Scientist: How does a nanobody grip a helical surface where acidic and basic side chains lie among nonpolar and aromatic ones? That is the problem at this site on an IS200/IS605 family transposase from a candidate division TA06 bacterium.

The target sequence: MPHSYSKIWVHLVWSTKDRPPYLTKDIKNKVIFHIKEKAKTEGIYVDTVNGVEDHVHCLIDLGLKRSIADTVNLLKGESSHWVNEQALMKFHFNWQIGYGAFSLGESQLDTVRHYILNQEEHHKVKTFVEEFDELLKTYKVAHDDKRP

The starting nanobody: QVQLVESGGGLVQTGGSLRLSCAASGRSFSSRAMGWFRQAPGKEREFVSSISWSGKTTFYANSVKGRFTISRDNAKNTVYLQMNSLKAEDTAVYYCAAPRLPFYVGPDPENYAYWGQGTQVTVSS

The two are predicted to dock like this:
């Protein structure tokens, strides 16, 4: 749209199916690199993507082309397909159904970017479940006991 | 785990200045946003200011904007609040706080998990 303007920062979070630590450091780095490169090809702006063995954080500018759901389906679906096509695992890899999506303002961008880049340090003392609960509380998201 | 100790409070006349310090101990100070809150007698704790992990982004309550400056020194694990042009309504116990999520810089005290014991600031006349 030549006359439409947007800046819509979204912090996306998703995990491996049932959260096993399948993303060993070497595999994680390959997956993260692929997500970023495929997003670029599809016109999805990824500011930062990082993770640990069982989950991924992705900071995007959503743009005006796709819904959050379509964007996440593309990023998760394409990356799991690619992981299986590359035989990076000895089994069929899946992401967990579901994701977290949290909006942020431009003034929060630096802080969230740093948090995403600092995931290994953060998870020395916190599990993904604890982290996700804190995200829901901080963003005041009503929830049941189920997690992505 | 973060432990926070405030200092620098005291008695000052209207129009005066004070500088508060908050010494932090524990892991990850340099990766964590920090905030200042205050509580006057009979009132709820209110947001004063916050600062991102790097110090590049700062936020202020409207009541202190232009008069107070938050800063940090990550080498010393310390956050500061420079308070200028003090008014009687600035009288309160000032608390340093660290958020549960390291990136949180908002004003909601429920999102801060670590609190100091506070330092009294009294602005007279």
């Amino acid at each position: 749209m030549p006359h439409s303007y947007s800046k819509i920062w979204v912090h996306l979070v998703w995990s491996t199916k049932d959260r096993p630590p399948y993303l060993t450091k070497d595999i994680k780095n390959k997956v993260i690199f692929h997500i970023k490169e495929k997003a670029k090809t599809e016109g999805i702006y990824v500011d930062t993507v990082n993770g640990v063995e069982d989950h991924v954080h992705c900071l995007i500018d959503l743009g005006l082309k796709r819904s959050i759901a379509d964007t996440v389906n593309l990023l998760k679906g394409e990356s799991s397909h690619w992981v299986n096509e590359q035989a990076l695992m000895k089994f069929h890899f899946n992401w967990q159904i579901g994701y977290g999506a949290f909006s942020l303002g431009e003034s929060q961008l630096d802080t969230v970017r740093h948090y995403i880049l600092n995931q290994e340090e953060h998870h020395k003392v916190k599990t993904f479940v604890e982290e996700f609960d804190e995200l829901l509380k901080t963003y005041k998201v009503a929830h049941d006991d189920k997690r992505p | 785990q973060v432990q926070l100790v405030e200092s620098g409070g005291g008695l000052v006349q209207t129009g005066g200045s004070l500088r508060l310090s908050c010494a932090a101990s524990g892991r990850s100070f340099s990766s964590r946003a920090m905030g200042w809150f205050r509580q006057a007698p009979g009132k709820e704790r209110e947001f004063v200011s916050s600062i991102s992990w790097s110090g590049k982004t700062t936020f202020y309550a409207n009541s202190v904007k232009g008069r107070f400056t938050i800063s940090r020194d990550n080498a010393k694990n310390t956050v500061y609040l420079q308070m200028n042009s003090l008014k009687a309504e600035d009288t309160a116990v000032y608390y340093c706080a660290a958020p549960r999520l390291p990136f949180y810089v908002g004003p909601d005290p429920e999102n801060y998990a670590y609190w100091g014991q506070g330092t009294q600031v009294t602005v007279s006349s």

Colleague: It has to cover nonpolar surface without leaving buried charges unpaired. Every structure and binding effect here is a prediction model's presumably sensible guess, not a measurement. Numbering runs sequentially along each chain rather than by an antibody scheme, and each variant is compared with its parent, the best design so far.

Scientist: What does F59L+F103W+Y104Q do?

Colleague: It ranks far worse. In the parent, Phe59 in CDR2 touches target Ser107, while in CDR3 Tyr104 meets target Thr138 and Phe103 nestles among target Thr111, Val112, Tyr115, Leu135 and Tyr139. Tryptophan may be too bulky for that niche, but the variant has no reliable pose, and any of the changes could be responsible.

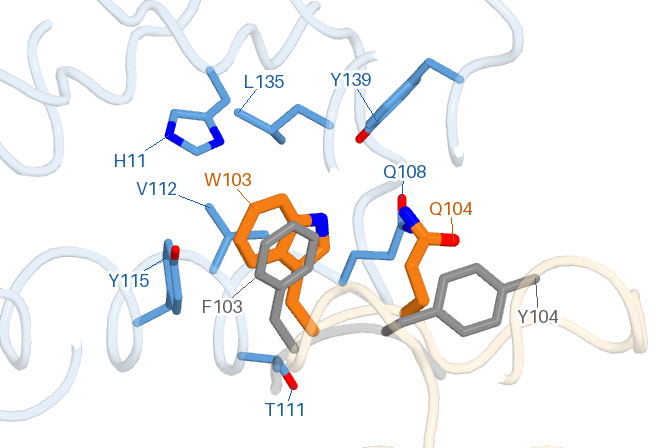
F103W+Y104Q near target Val112, Tyr115, Leu135 and Tyr139, with old side chains gray, new ones orange and target residues blue. The close-ups each come from a single predicted structure, whose polar contacts are dashed; the description keeps to bonds found in a majority of the models.

Scientist: And T57L+D108N?

Colleague: It scores far below the parent. Binder Thr57 in CDR2 rests against target Ser107, and Asp108 in CDR3 forms a salt bridge with target Lys140. Asparagine removes that charge, which might matter, though the new complex is too uncertain to tell.

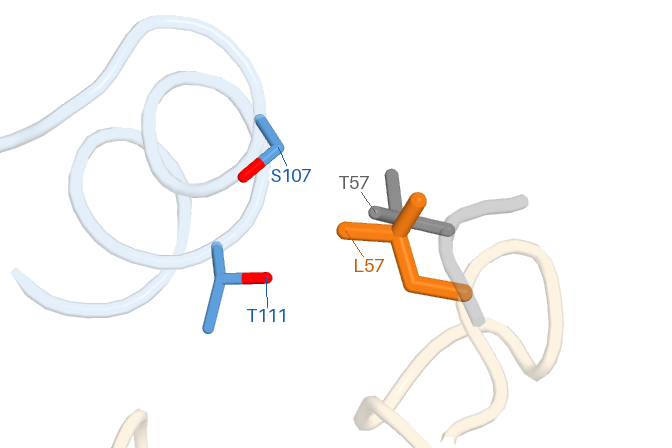
T57L beside target Ser107 and Thr111.

Scientist: How about W53L+V105L?

Colleague: The predicted effect is negative. The parent's Trp53 in CDR2 hydrogen-bonds to target Asp110 and lies against Thr111 and His114, whereas binder Val105 in CDR3 has no stable partner. Leucine offers neither a ring nor a side-chain donor, so I suspect position 53, without a trustworthy pose to confirm it.

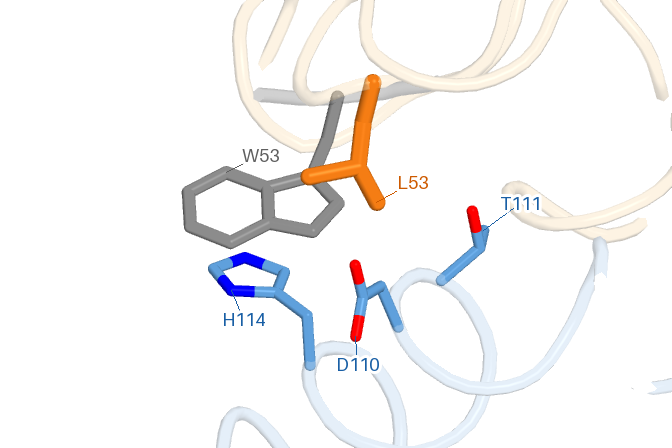
W53L with target Asp110, Thr111 and His114.

Scientist: What happens with L101N alone?

Colleague: It is predicted to diminish binding sharply. Leu101 in CDR3 sits against target Glu134, Leu135 and Thr138. Asparagine is similar in size but polar, and the nanobody no longer docks convincingly, suggesting that this spot needs hydrophobic packing.

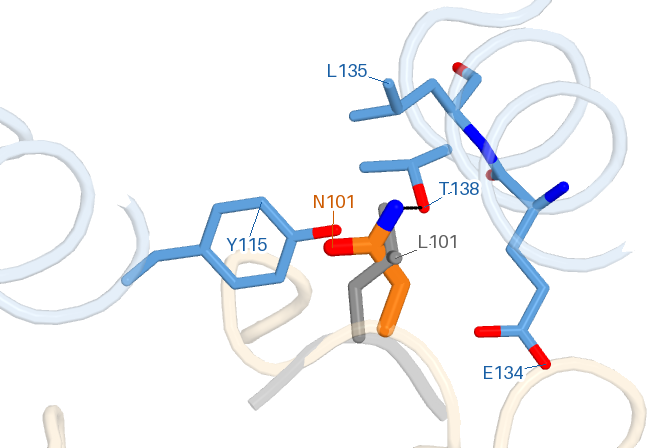
L101N among target Tyr115, Glu134, Leu135 and Thr138.

Scientist: And L101Y+P102N?

Colleague: That underperforms badly in silico, with no dependable pose. Besides the leucine, it replaces binder Pro102, which leans on target Tyr115 and His122. Tyrosine may crowd the leucine's space, and losing proline may loosen the loop.

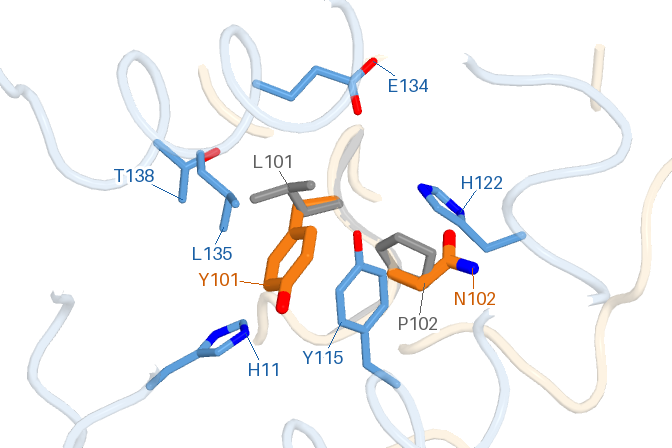
L101Y+P102N laid onto the parent's pose, near target Tyr115, His122, Leu135 and Thr138.

Scientist: What about S54N+T57D in CDR2?

Colleague: It ranks about level, so the parent stays. Binder Asn54 hydrogen-bonds to target Asp110 just as serine does. Binder Asp57 gives up threonine's contact with target Ser107 and brings a negative charge near Asp110. This part of the loop seems to tolerate small polar replacements.

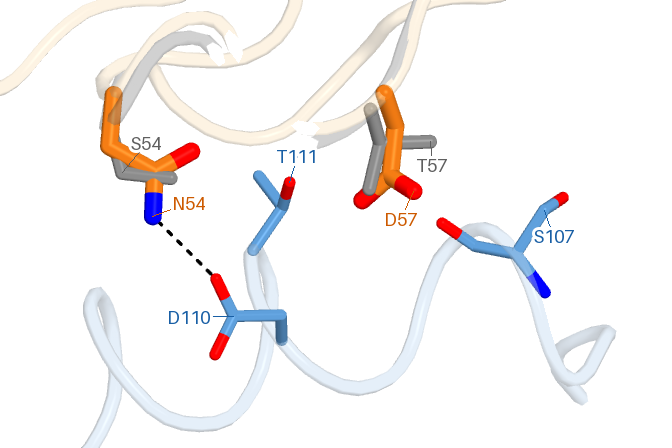
S54N+T57D beside target Ser107, Asp110 and Thr111.

Scientist: How does S31G+Y104S fare?

Colleague: It scores below the parent, and its placement is uncertain. Glycine removes the hydroxyl of Ser31, a CDR1 residue that hydrogen-bonds to target His114, while Y104S removes the ring beside target Thr138. Either loss could count.

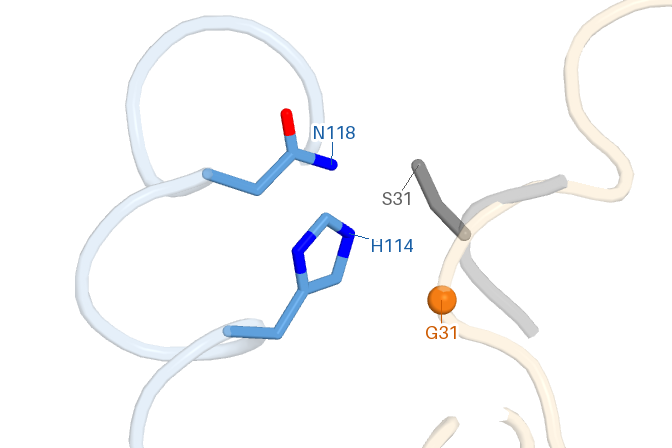
S31G near target His114 and Asn118.

Scientist: And S31H+S54Y?

Colleague: It ranks worse. The parent's serines hydrogen-bond to target His114 and Asp110 respectively, and both become much larger rings. One may fit poorly, but no clear pose emerges to show which.

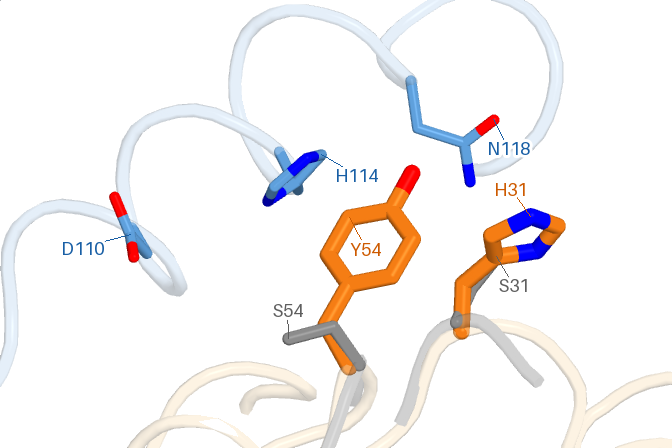
S31H+S54Y with target Asp110, His114 and Asn118.

Scientist: What comes of W53Q+T57S+P102V?

Colleague: It is predicted to diminish binding. The binder gives up the indole against target His114, a methyl group near target Ser107, and the proline against target Tyr115 and His122. Poorer packing is plausible, though the new geometry is unresolved.

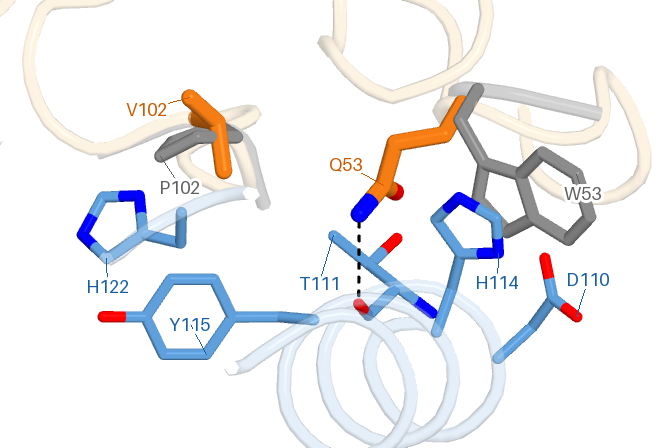
W53Q+P102V near target Asp110, His114, Tyr115 and His122.

Scientist: What does Y104S do by itself?

Colleague: It underperforms the parent in silico and lacks a settled pose. This isolates binder Tyr104, whose ring probably helps by covering target Thr138 or supporting CDR3. It could also account for the S31G+Y104S result without implicating glycine.

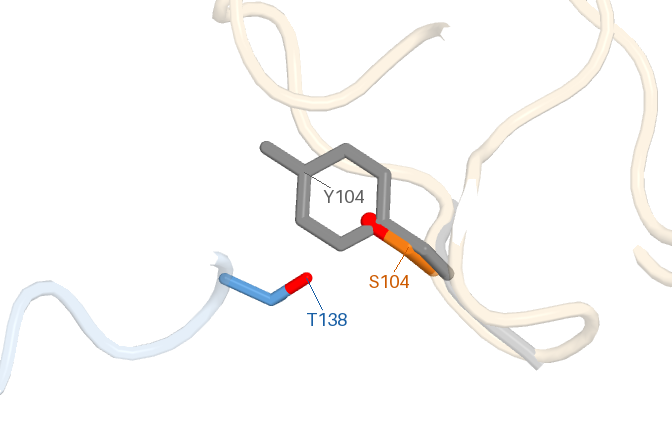
Y104S beside target Thr138.

Scientist: How about S52D+R100W+N111R?

Colleague: It is predicted to boost binding and becomes the parent. In CDR3, Arg100 touches only target Glu134, whereas Trp100 spreads across target His122, Lys126, Glu130, Glu131 and Glu134. Long charged side chains have carbon stems on which a ring can rest. Binder Arg111 keeps asparagine's contact with target Thr138 and adds a salt bridge to Glu134, though it also presses against the target's positive Lys137.

In CDR2, Ser52 only grazes target Thr111, and Asp52 sits near the like charge of target Asp110. Binder Trp53 and Ser54 lose their hydrogen bonds to that aspartate, binder Ser31 trades its bond to target His114 for packing, and binder Ser28 gains a bond to target Glu121. The CDR3 gains presumably outweigh the losses, but no change is isolated.

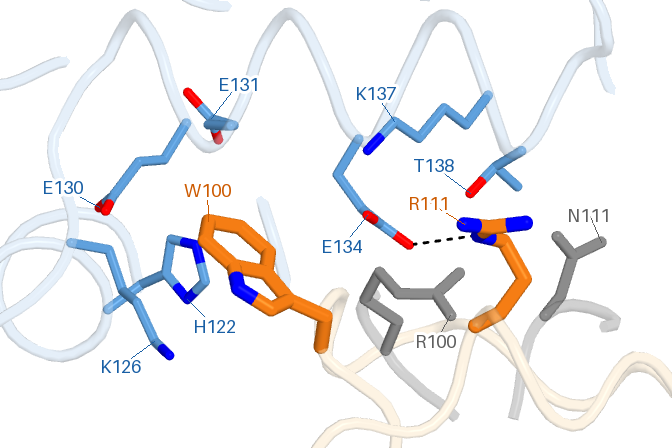
R100W+N111R with target His122, Lys126, Glu130, Glu131, Glu134 and Lys137.

Scientist: From that parent, what does D52K+R111Q do?

Colleague: The predicted effect is strongly negative. Glutamine cannot keep the salt bridge to target Glu134, yet lysine ought to suit target Asp110, so charge alone is an incomplete explanation. Lysine might be too long here, but there is no credible pose to inspect.

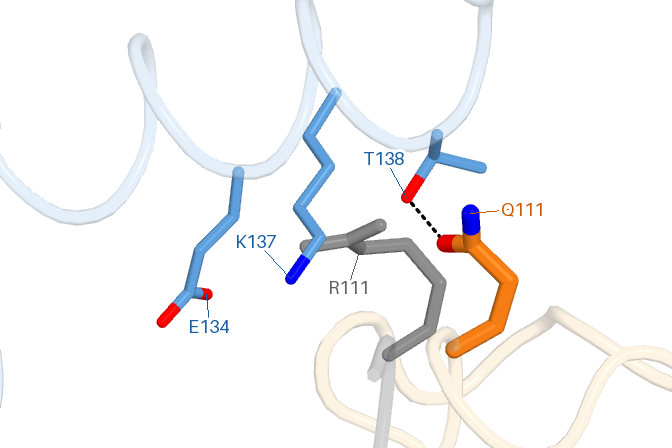
R111Q near target Glu134, Lys137 and Thr138.

Scientist: And W53Y?

Colleague: It scores above the parent and is carried forward. Like tryptophan, binder Tyr53 lies against target Thr111 and His114, but it also touches Asp110 and restores a hydrogen bond to it. A ring tipped with a hydroxyl apparently suits this spot, even though binder Ser31 loses its packing with target His114 and a hydrogen bond to Asn118.

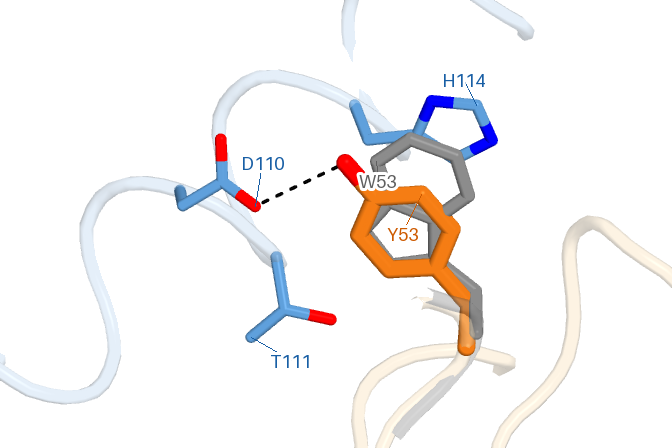
W53Y beside target Asp110, Thr111 and His114.

Scientist: What about the reversion R111N?

Colleague: The predicted effect is roughly neutral, and the parent keeps Arg111. Asparagine only brushes target Glu134, Lys137 and Thr138, shedding both the salt bridge and the repulsion. Meanwhile, binder Asp108 pairs with target Lys140, and the backbone of binder Glu110 hydrogen-bonds to target Lys137. These shifts may cancel, and they hint that the earlier gain owes more to Trp100 than to Arg111.

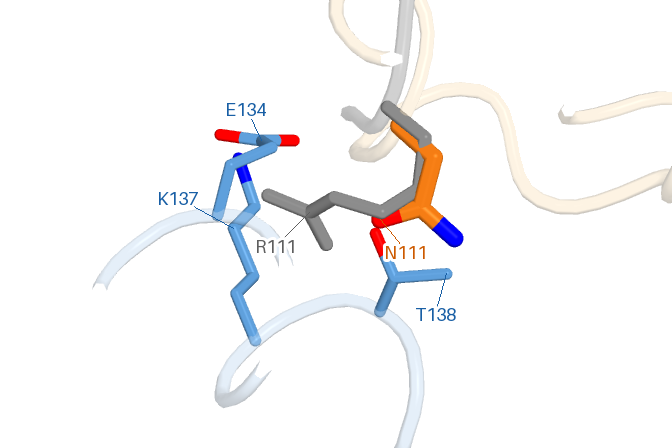
R111N with target Glu134, Lys137 and Thr138.

Scientist: How does S31H+T57L compare?

Colleague: It outperforms the parent in silico and replaces it. Binder His31 hydrogen-bonds to target His114, as Ser31 does in this parent, and adds packing against His114 and Asn118. Binder Leu57 settles against target Ser107, which threonine now hardly reaches. Both changes also appear in losing variants, so their companions or the surrounding sequence probably matter.

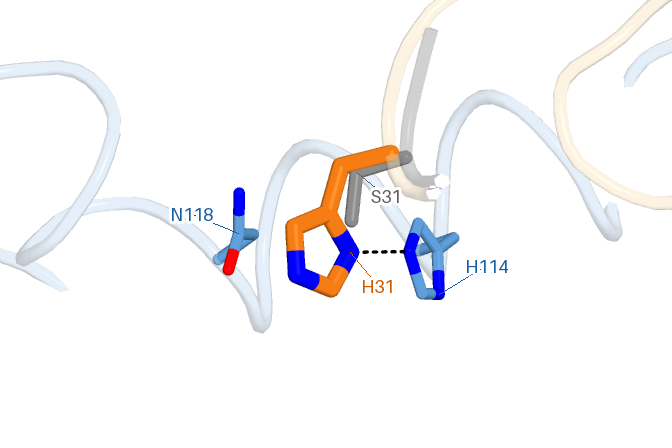
S31H beside target His114 and Asn118.

Scientist: And L101P?

Colleague: It ranks far worse, with no convincing placement. Proline lacks leucine's reach toward target Glu134, Leu135 and Thr138, and it constrains the backbone. Together with the asparagine and tyrosine variants, this suggests that shape matters here as well as hydrophobicity.

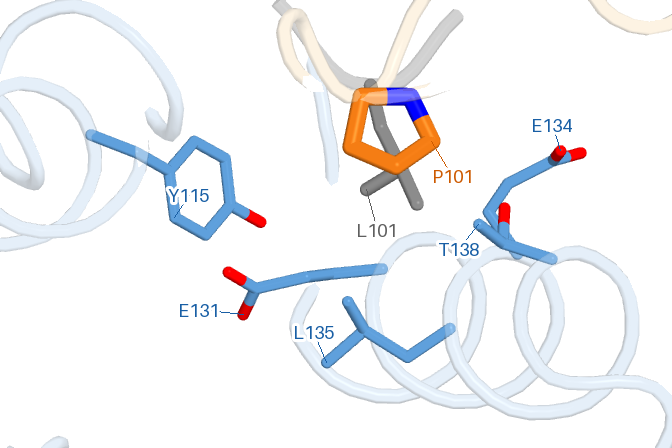
L101P among target Tyr115, Glu134, Leu135 and Thr138.

Scientist: Which design comes out on top?

Colleague: The one carrying S31H+S52D+W53Y+T57L+R100W+N111R, which ranks far better than the start and has a confidently predicted interface.

Its sequence: QVQLVESGGGLVQTGGSLRLSCAASGRSFSHRAMGWFRQAPGKEREFVSSIDYSGKLTFYANSVKGRFTISRDNAKNTVYLQMNSLKAEDTAVYYCAAPWLPFYVGPDPERYAYWGQGTQVTVSS

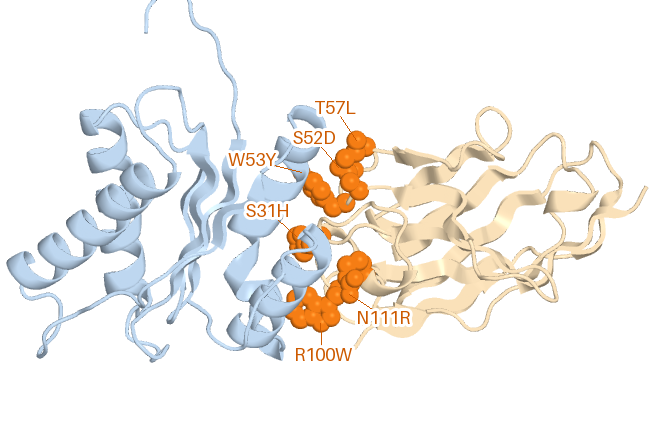
The whole final complex, with the target pale blue, the binder pale orange and side chains that differ from the start as orange spheres.

Scientist: So what does this target want from a binder?

Colleague: The predictions favor a nonpolar and aromatic CDR3. Single changes support leucine at 101 and tyrosine at 104, both against target Thr138. Combined changes point, less directly, to binder Pro102 and Phe103 around target Tyr115, and to a broad ring at 100 across the target's charged side chains.

Outside CDR3, they favor tyrosine at 53, which combines packing with a hydrogen bond to target Asp110, and binder His31 with Leu57 as a pair. Binder position 111 accepts arginine or asparagine, while Asp52 has no demonstrated benefit of its own. They argue against asparagine or proline at 101 and against shrinking 104 to serine. More tentatively, they disfavor extra bulk at 101 or 103, replacing Pro102, and combining Lys52 with Gln111.